A nanobody against a bacterial Nif3-like protein

The site on this bacterial Nif3-like dinuclear metal center hexameric protein posed a problem of mixed chemistry. Its helices and loops set greasy side chains beside acidic and basic ones, so a nanobody had to cover the former while accommodating the latter.

Target sequence: MSNVQQLLEQYVKAVRFPDVSGFEILELLDIRSSLALRESELDEAQQAQLEEADSLFLHHIPLLYERISTLGPLSELRRRAAVPCSHWWWYLEKLVLREPIKG

Starting nanobody: QVQLQESGGGVVGPGGSLRLACAFSGRTSGIFVMAWFRQTPGEERDFVAAINWSGSRTSYGDFVEGRFTITRDNAKNTVNLQMNFLKPEDTADYYCAARVIRRISRLSTYWGQGTQVTVSS

Structure prediction before any mutation:
């Protein structure tokens, strides 16, 4: 099994069972960022799985935001992890509030 | 890399107290968040508590019910778990974990080897 298939399976599982701690949600966000770096390695079926999982992620944003916020302000988390602005899954507070993501 | 070593486990009666310590060493400047998990045989690890990089934010699993306190001692490079009012269902292996900044938008997770807590009636 390729490393990217493993990451995709981990992401799919995590978005299906999102009721976990903020510590564990950090792993979800990190996995999604790893998939973005390797998106060109996905075949059509894998890309469709990713898109479906992203839709489920978006459905759970209020829960994910609540839990990750127990670690601190999300803007501080992004700064410390040096998260690119293109990684929209790290911008939960803006997605909840429907604010623009700024670089 | 980061190395984690737990200590302080043991046997205690119901209602007793234990204090676990997690010593962290190696490339520790990148530690982003630390946590305690616990595991009984045949089950997945359960979240116990987490503390952020500054110590300003903590969180706990629901079963903790105010009985445990996580703290961080940056001078000693330890994260501690004070466990009070222990119950037999708290019997488990307790694992320290750290998420560490590895590179841009990447975090690595390190685990200790665990320390056994046994609460015997």
């Amino acid at each position: 099994m390729s490393n990217v298939q493993q990451l995709l399976e981990q992401y799919v599982k995590a978005v299906r069972f999102p009721d976990v701690s903020g510590f564990e949600i950090l792993e979800l966000l990190d996995i999604r960022s790893s998939l973005a770096l390797r998106e060109s390695e996905l075949d059509e079926a894998q890309q469709a799985q990713l898109e479906e999982a992203d839709s489920l992620f978006l459905h759970h944003i209020p829960l994910l935001y609540e839990r990750i916020s127990t670690l601190g302000p999300l803007s501080e988390l992004r700064r410390r992890a040096a998260v690119p602005c293109s990684h929209w899954w790290w911008y939960l507070e803006k997605l909840v509030l429907r604010e623009p993501i700024k670089g | 890399q980061v190395q984690l070593q737990e200590s302080g486990g043991g046997v205690v009666g119901p209602g007793g107290s234990l204090r676990l310590a997690c010593a962290f060493s190696g490339r520790t400047s990148g530690i982003f968040v630390m946590a305690w998990f616990r595991q009984t045989p045949g089950e997945e690890r359960d979240f116990v508590a987490a503390i952020n990089w500054s110590g300003s934010r903590t969180s706990y699993g629901d079963f903790v019910e105010g009985r445990f306190t996580i703290t961080r001692d940056n001078a000693k490079n330890t994260v501690n778990l004070q466990m009070n009012f222990l119950k037999p269902e708290d019997t488990a292996d307790y694992y320290c974990a750290a998420r560490v900044i590895r590179r841009i938008s990447r975090l690595s997770t390190y685990w200790g080897q665990g320390t056994q807590v046994t609460v015997s009636s």

Every structure and outcome here was computed, with nothing measured in the lab. Numbering is sequential along each chain, not an antibody scheme. Each variant was a nanobody mutation made on the baseline, the best design up to then.

Initially, the nanobody's V33, A35, F37, A97 and R99 surrounded target F23. Its F32 and W53 lay against target L77 and R80, while CDR3 reached target D30, A81 and A82.

1. R99F scored far below the baseline. In CDR3, the arginine had lain along target F23, L26 and E27, with a hydrogen bond to the F23 backbone and a salt bridge to E27. Phenylalanine gave no reliable pose; its rigid ring may not have fitted there.

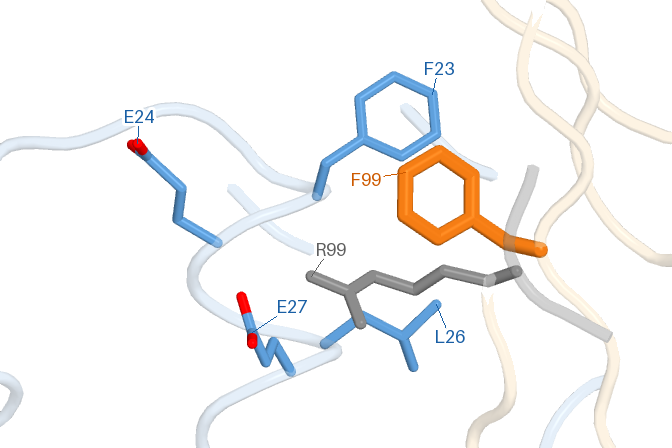
R99F beside target F23, L26 and E27, with the old side chain gray, the new one orange and target residues blue. Only one of the repeated predictions is pictured each time, with dashes for its possible hydrogen bonds; the text follows the consensus of the predictions, so the two can differ.

2. I104P came out ahead in the prediction and became the baseline. Both side chains rested against A82 in a target loop, so contacts did not explain the gain. Proline restricts the backbone and may have held CDR3 in a suitable shape.

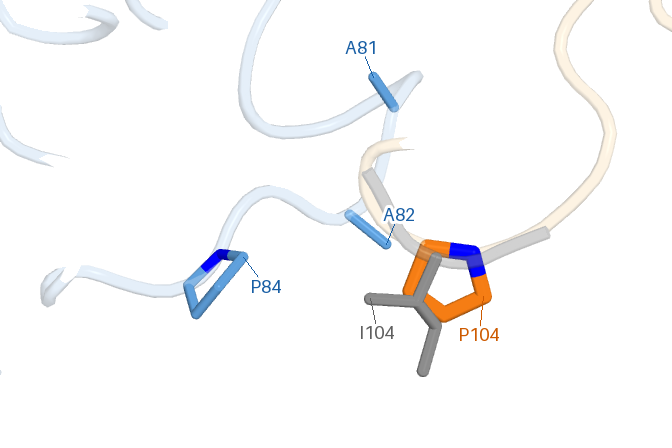
I104P near target A81, A82 and P84.

3. S105K was strongly disfavored by the calculation. This CDR3 serine had touched target V83 and made a main-chain hydrogen bond with A81. Lysine only grazed A81, and nanobody P104 and L107 lost target A82 and L26, respectively. A long, charged side chain apparently unsettled the loop.

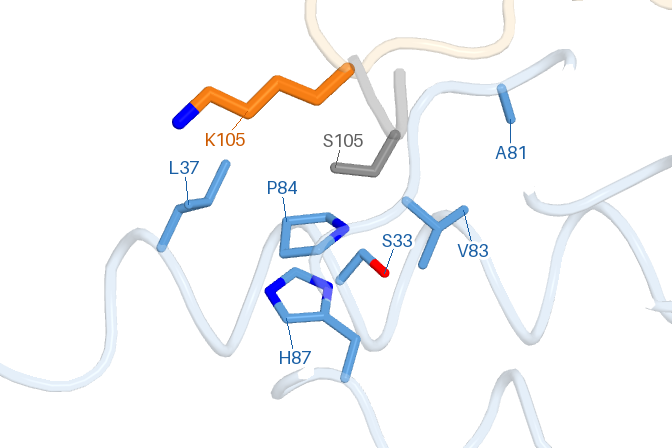
S105K near target A81, V83 and P84.

4. S105D also fell far behind in the prediction. Aspartate met target P84 but lost the A81 bond, and nanobody R99 switched its salt bridge from target E27 to D30. Either charge seemed unwelcome beside this largely nonpolar stretch.

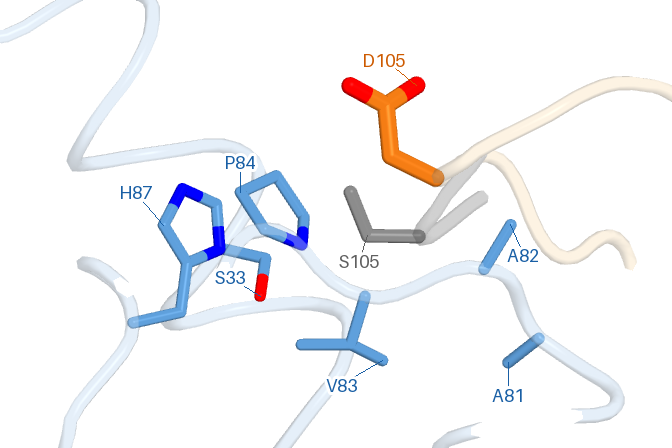
S105D near target A81, V83 and P84.

5. W53L was predicted to bind much more weakly. The CDR2 tryptophan had spread across target E76, L77 and R80, whereas leucine hardly reached R80. Nanobody N52 also lost its hydrogen bond to the target L71 backbone. Hydrophobicity alone probably could not replace the broad ring.

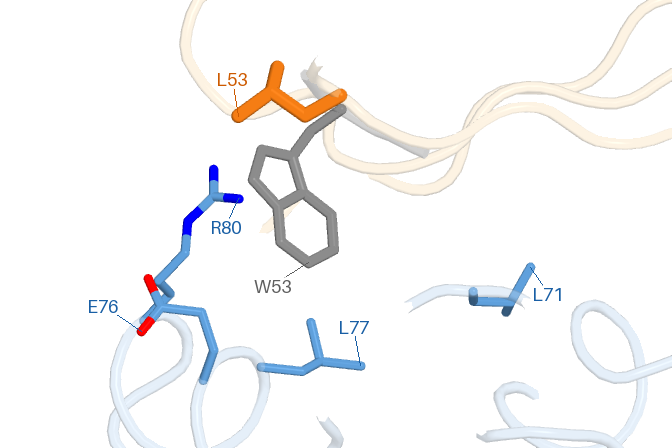
W53L with target E76, L77 and R80.

6. R57L underperformed badly in silico. In CDR2, arginine had hydrogen-bonded to the target S69 backbone and contacted L71 and G72. Leucine merely brushed this stretch, while nanobody N52 lost its bond and W53 came away from target L77 and R80. A branched hydrophobe may have shifted the whole loop.

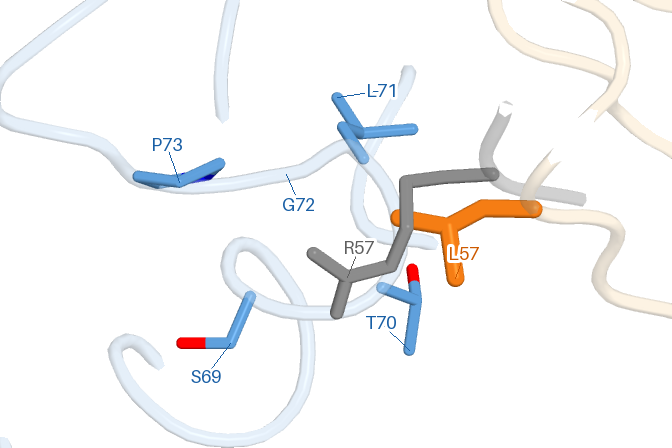
R57L beside target S69, L71 and G72.

7. F32S scored well below the baseline. The CDR1 ring had linked target L26, L77 and R80, and serine kept only faint contact with L26 and R80. Nanobody W53 lost its hold on L77 and R80 too, suggesting that the two aromatics supported each other.

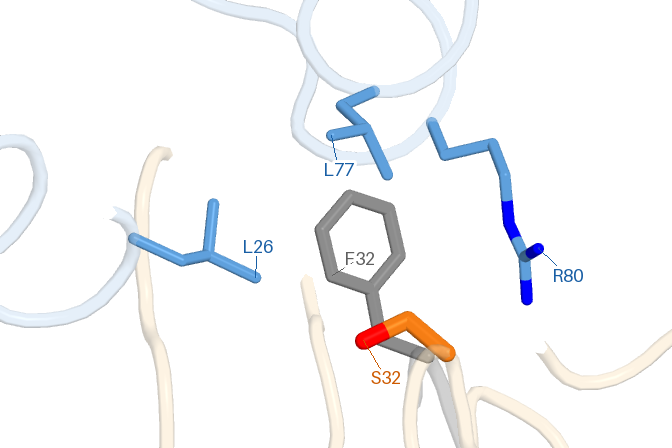
F32S among target L26, L77 and R80.

8. R57N came out about level, and the baseline was kept. Asparagine still touched target L71 but gave up G72 and the S69 bond. That bond therefore looked dispensable, and its loss alone was unlikely to explain the leucine result.

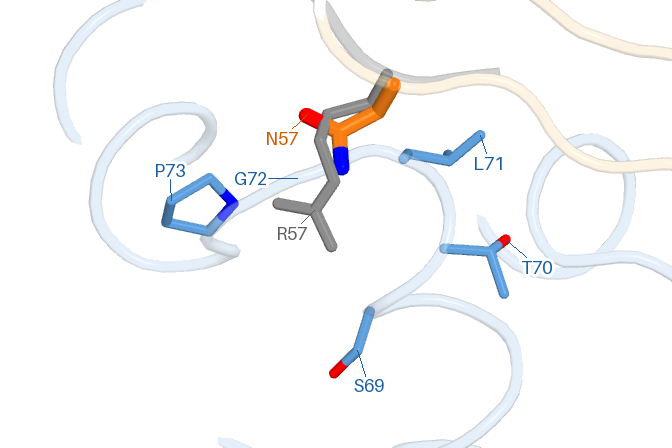
R57N beside target S69, L71 and G72.

9. R99I was predicted to bind more tightly and was carried forward. Isoleucine kept the contacts with target F23, L26 and E27 without the hydrogen bond or salt bridge. Nanobody V33, S105 and T109 gained target L71, P84 and F23, respectively. Compact aliphatic packing seemed to matter more here than charge, with phenylalanine perhaps too bulky.

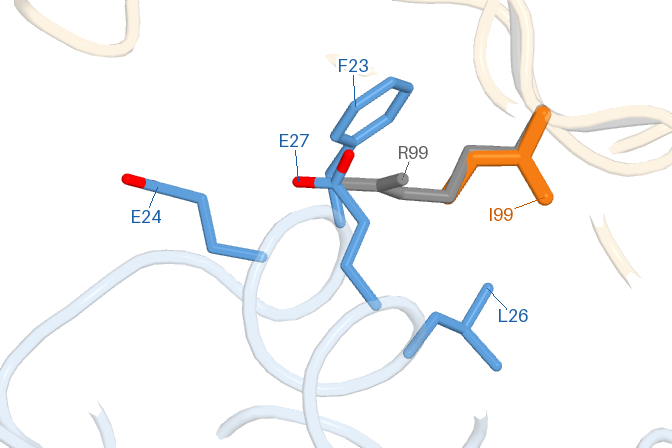
R99I against target F23, L26 and E27.

10. S105G scored about the same as the baseline and was not adopted. Serine's main-chain bond to target A81 and its contact with P84 gave way to hydrogen bonds from the glycine backbone to target D30 and S34. The more flexible loop apparently found a comparable arrangement.

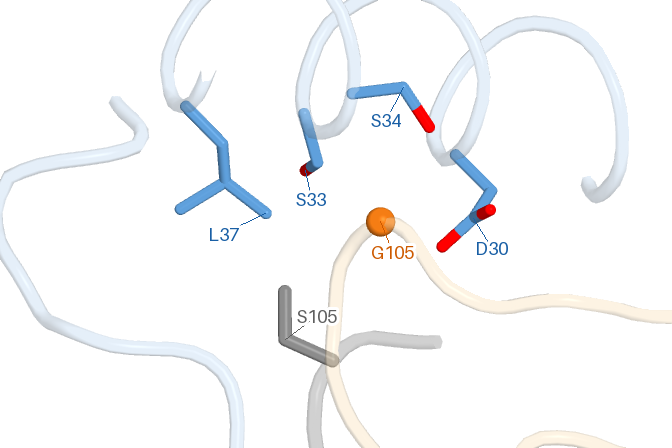
S105G near target D30 and S34, with the old nanobody laid onto the new pose.

11. The calculation heavily disfavored V33Y. The CDR1 valine had nestled among target F23, L26 and L71, and with tyrosine no dependable pose emerged. There was probably too little room for a ring.

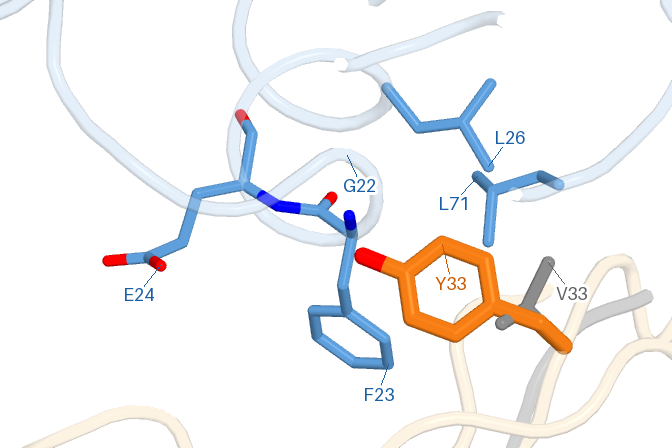
V33Y near target F23, L26 and L71, with the variant laid onto the earlier design's pose.

12. S105Y came out behind in the prediction. Tyrosine kept serine's A81 bond and P84 contact on the target and added L37, V83 and H87. However, nanobody F32 lost target A81 and P104 lost A82, so the extra bulk may have cost more nearby than it gained.

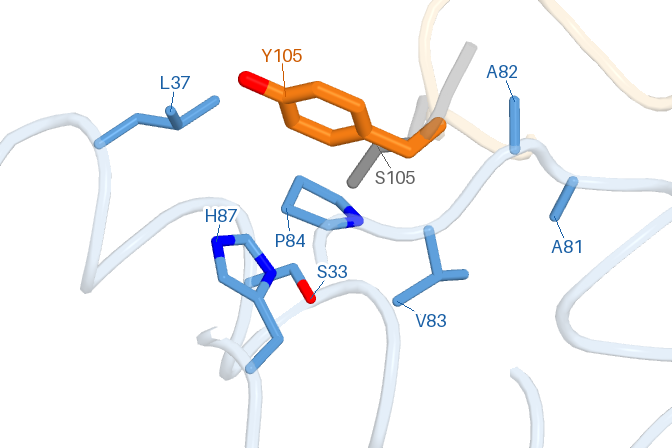
S105Y among target L37, V83, P84 and H87.

13. A97V underperformed in silico. At the base of CDR3, either residue touched target F23, but with valine, nanobody T109 lost F23, and F32 and S59 lost target A81 and T70, respectively. Even two extra methyl groups may have pushed the partners apart.

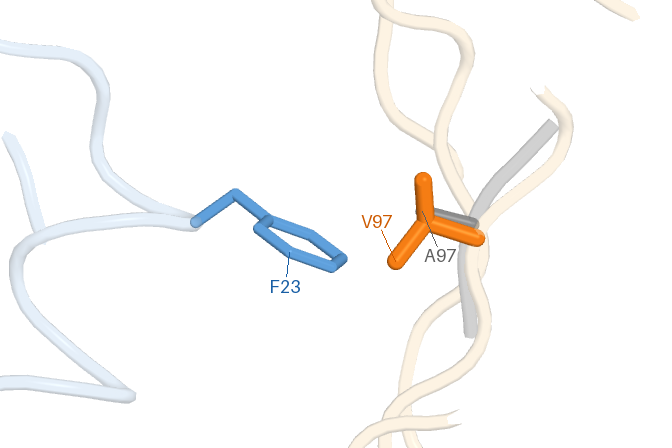
A97V against target F23.

14. L107R was predicted to bind far more weakly. The CDR3 leucine had contacted target D30 and W90, with its backbone hydrogen-bonded to D30. Arginine formed a salt bridge to D30 but lost that bond and W90, and nanobody I101 and P104 lost target contacts too. The ion pair seemed a poor trade for nonpolar packing.

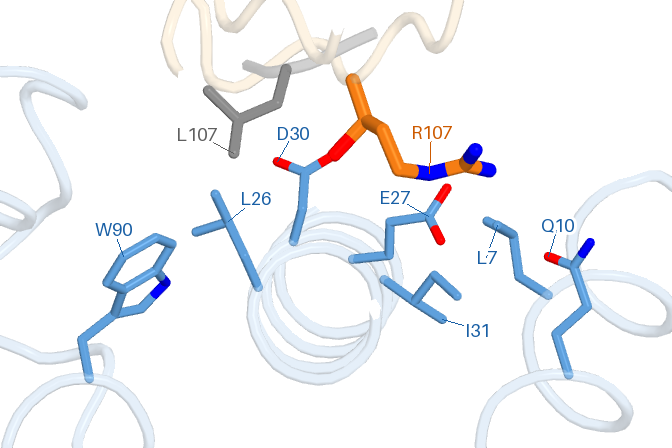
L107R near target L26, D30 and W90.

15. T109A scored far below the baseline. This CDR3 threonine had touched target F23 and E27 and hydrogen-bonded to the latter, while alanine scarcely reached E27. Threonine's methyl and hydroxyl plausibly suited this border between greasy and charged surface, though the variant did not separate their roles.

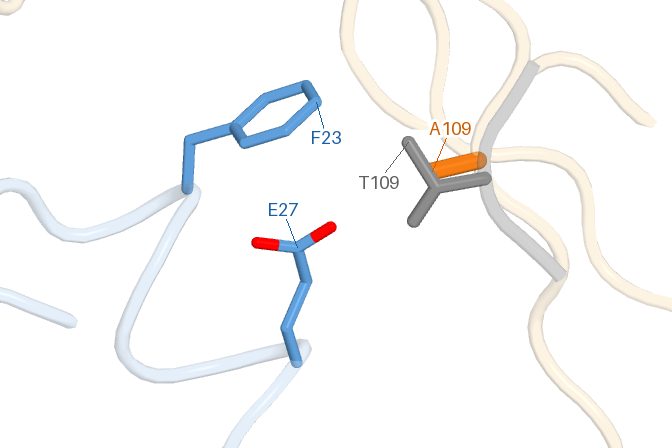
T109A beside target F23 and E27.

16. L107K came out far behind in the prediction. No trustworthy pose was found once lysine replaced the leucine that had met target D30 and W90. Together with the arginine result, this suggested that the position needed a hydrophobe despite the nearby acid.

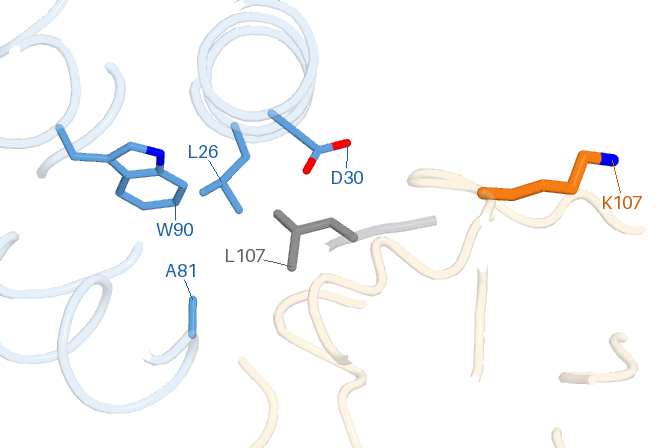
L107K near target D30 and W90, with the variant laid onto the earlier design's pose.

17. R57S outperformed the baseline in silico and replaced it. Serine kept target L71 and shed arginine's contacts with S69 and G72. Asparagine had done likewise without a gain, so contacts did not explain the difference. Perhaps this position tolerated polar residues generally and suited a small one best.

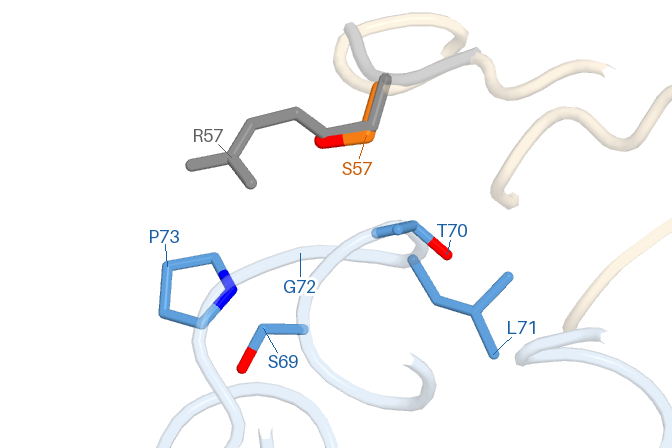
R57S beside target S69, L71 and G72.

18. I101P was strongly disfavored by the calculation. The CDR3 isoleucine had leaned on target R80, which proline only skimmed, and nanobody I99 and P104 lost target E27 and A82, respectively. Unlike at 104, proline may have bent the loop unfavorably as well as shortening the side chain.

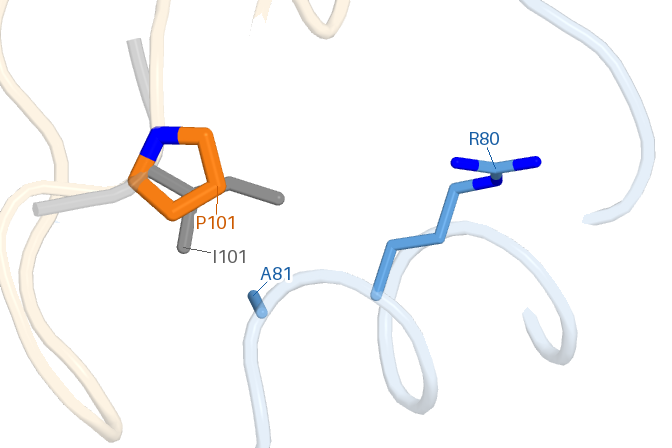
I101P near target R80 and A81.

The best design carried R57S+R99I+I104P. It scored far above the starting nanobody, and its interface was predicted with confidence.

Final nanobody: QVQLQESGGGVVGPGGSLRLACAFSGRTSGIFVMAWFRQTPGEERDFVAAINWSGSSTSYGDFVEGRFTITRDNAKNTVNLQMNFLKPEDTADYYCAAIVIRRPSRLSTYWGQGTQVTVSS

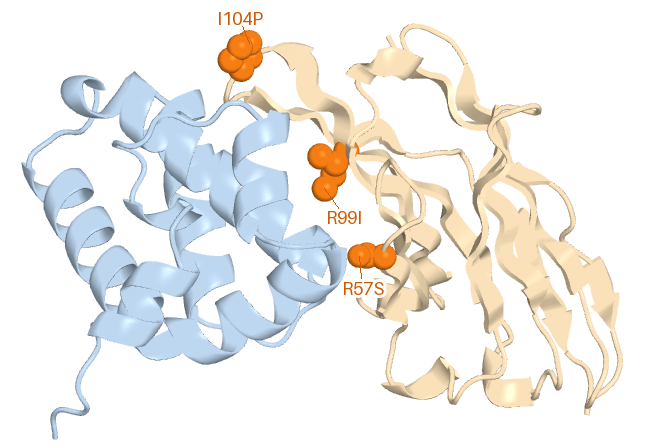
The final complex, with the target pale blue, the nanobody pale orange and side chains that differ from the start as orange spheres.

The predictions favored a close, mostly nonpolar fit around target F23 and L26, with valine at nanobody position 33, alanine at 97 and isoleucine at 99. Framework F37 also met target F23 but was never varied. Target L77 and R80 were best covered by the nanobody's aromatic F32 and W53, with I101 alongside R80. Near the target's acids, the calculation preferred nanobody T109 at E27 and L107 between D30 and W90. It also favored a small polar residue at 57, proline at 104, and serine or glycine at 105.

The changes to avoid, by these predictions, were rings at nanobody 33 or 99, added bulk at 97 or 105, smaller side chains at 32, 53 or 109, leucine at 57 and proline at 101. Charge at 105 and positive charge at 107 were also disfavored. On this target, well-fitted packing was predicted to count for more than a salt bridge to E27 or D30.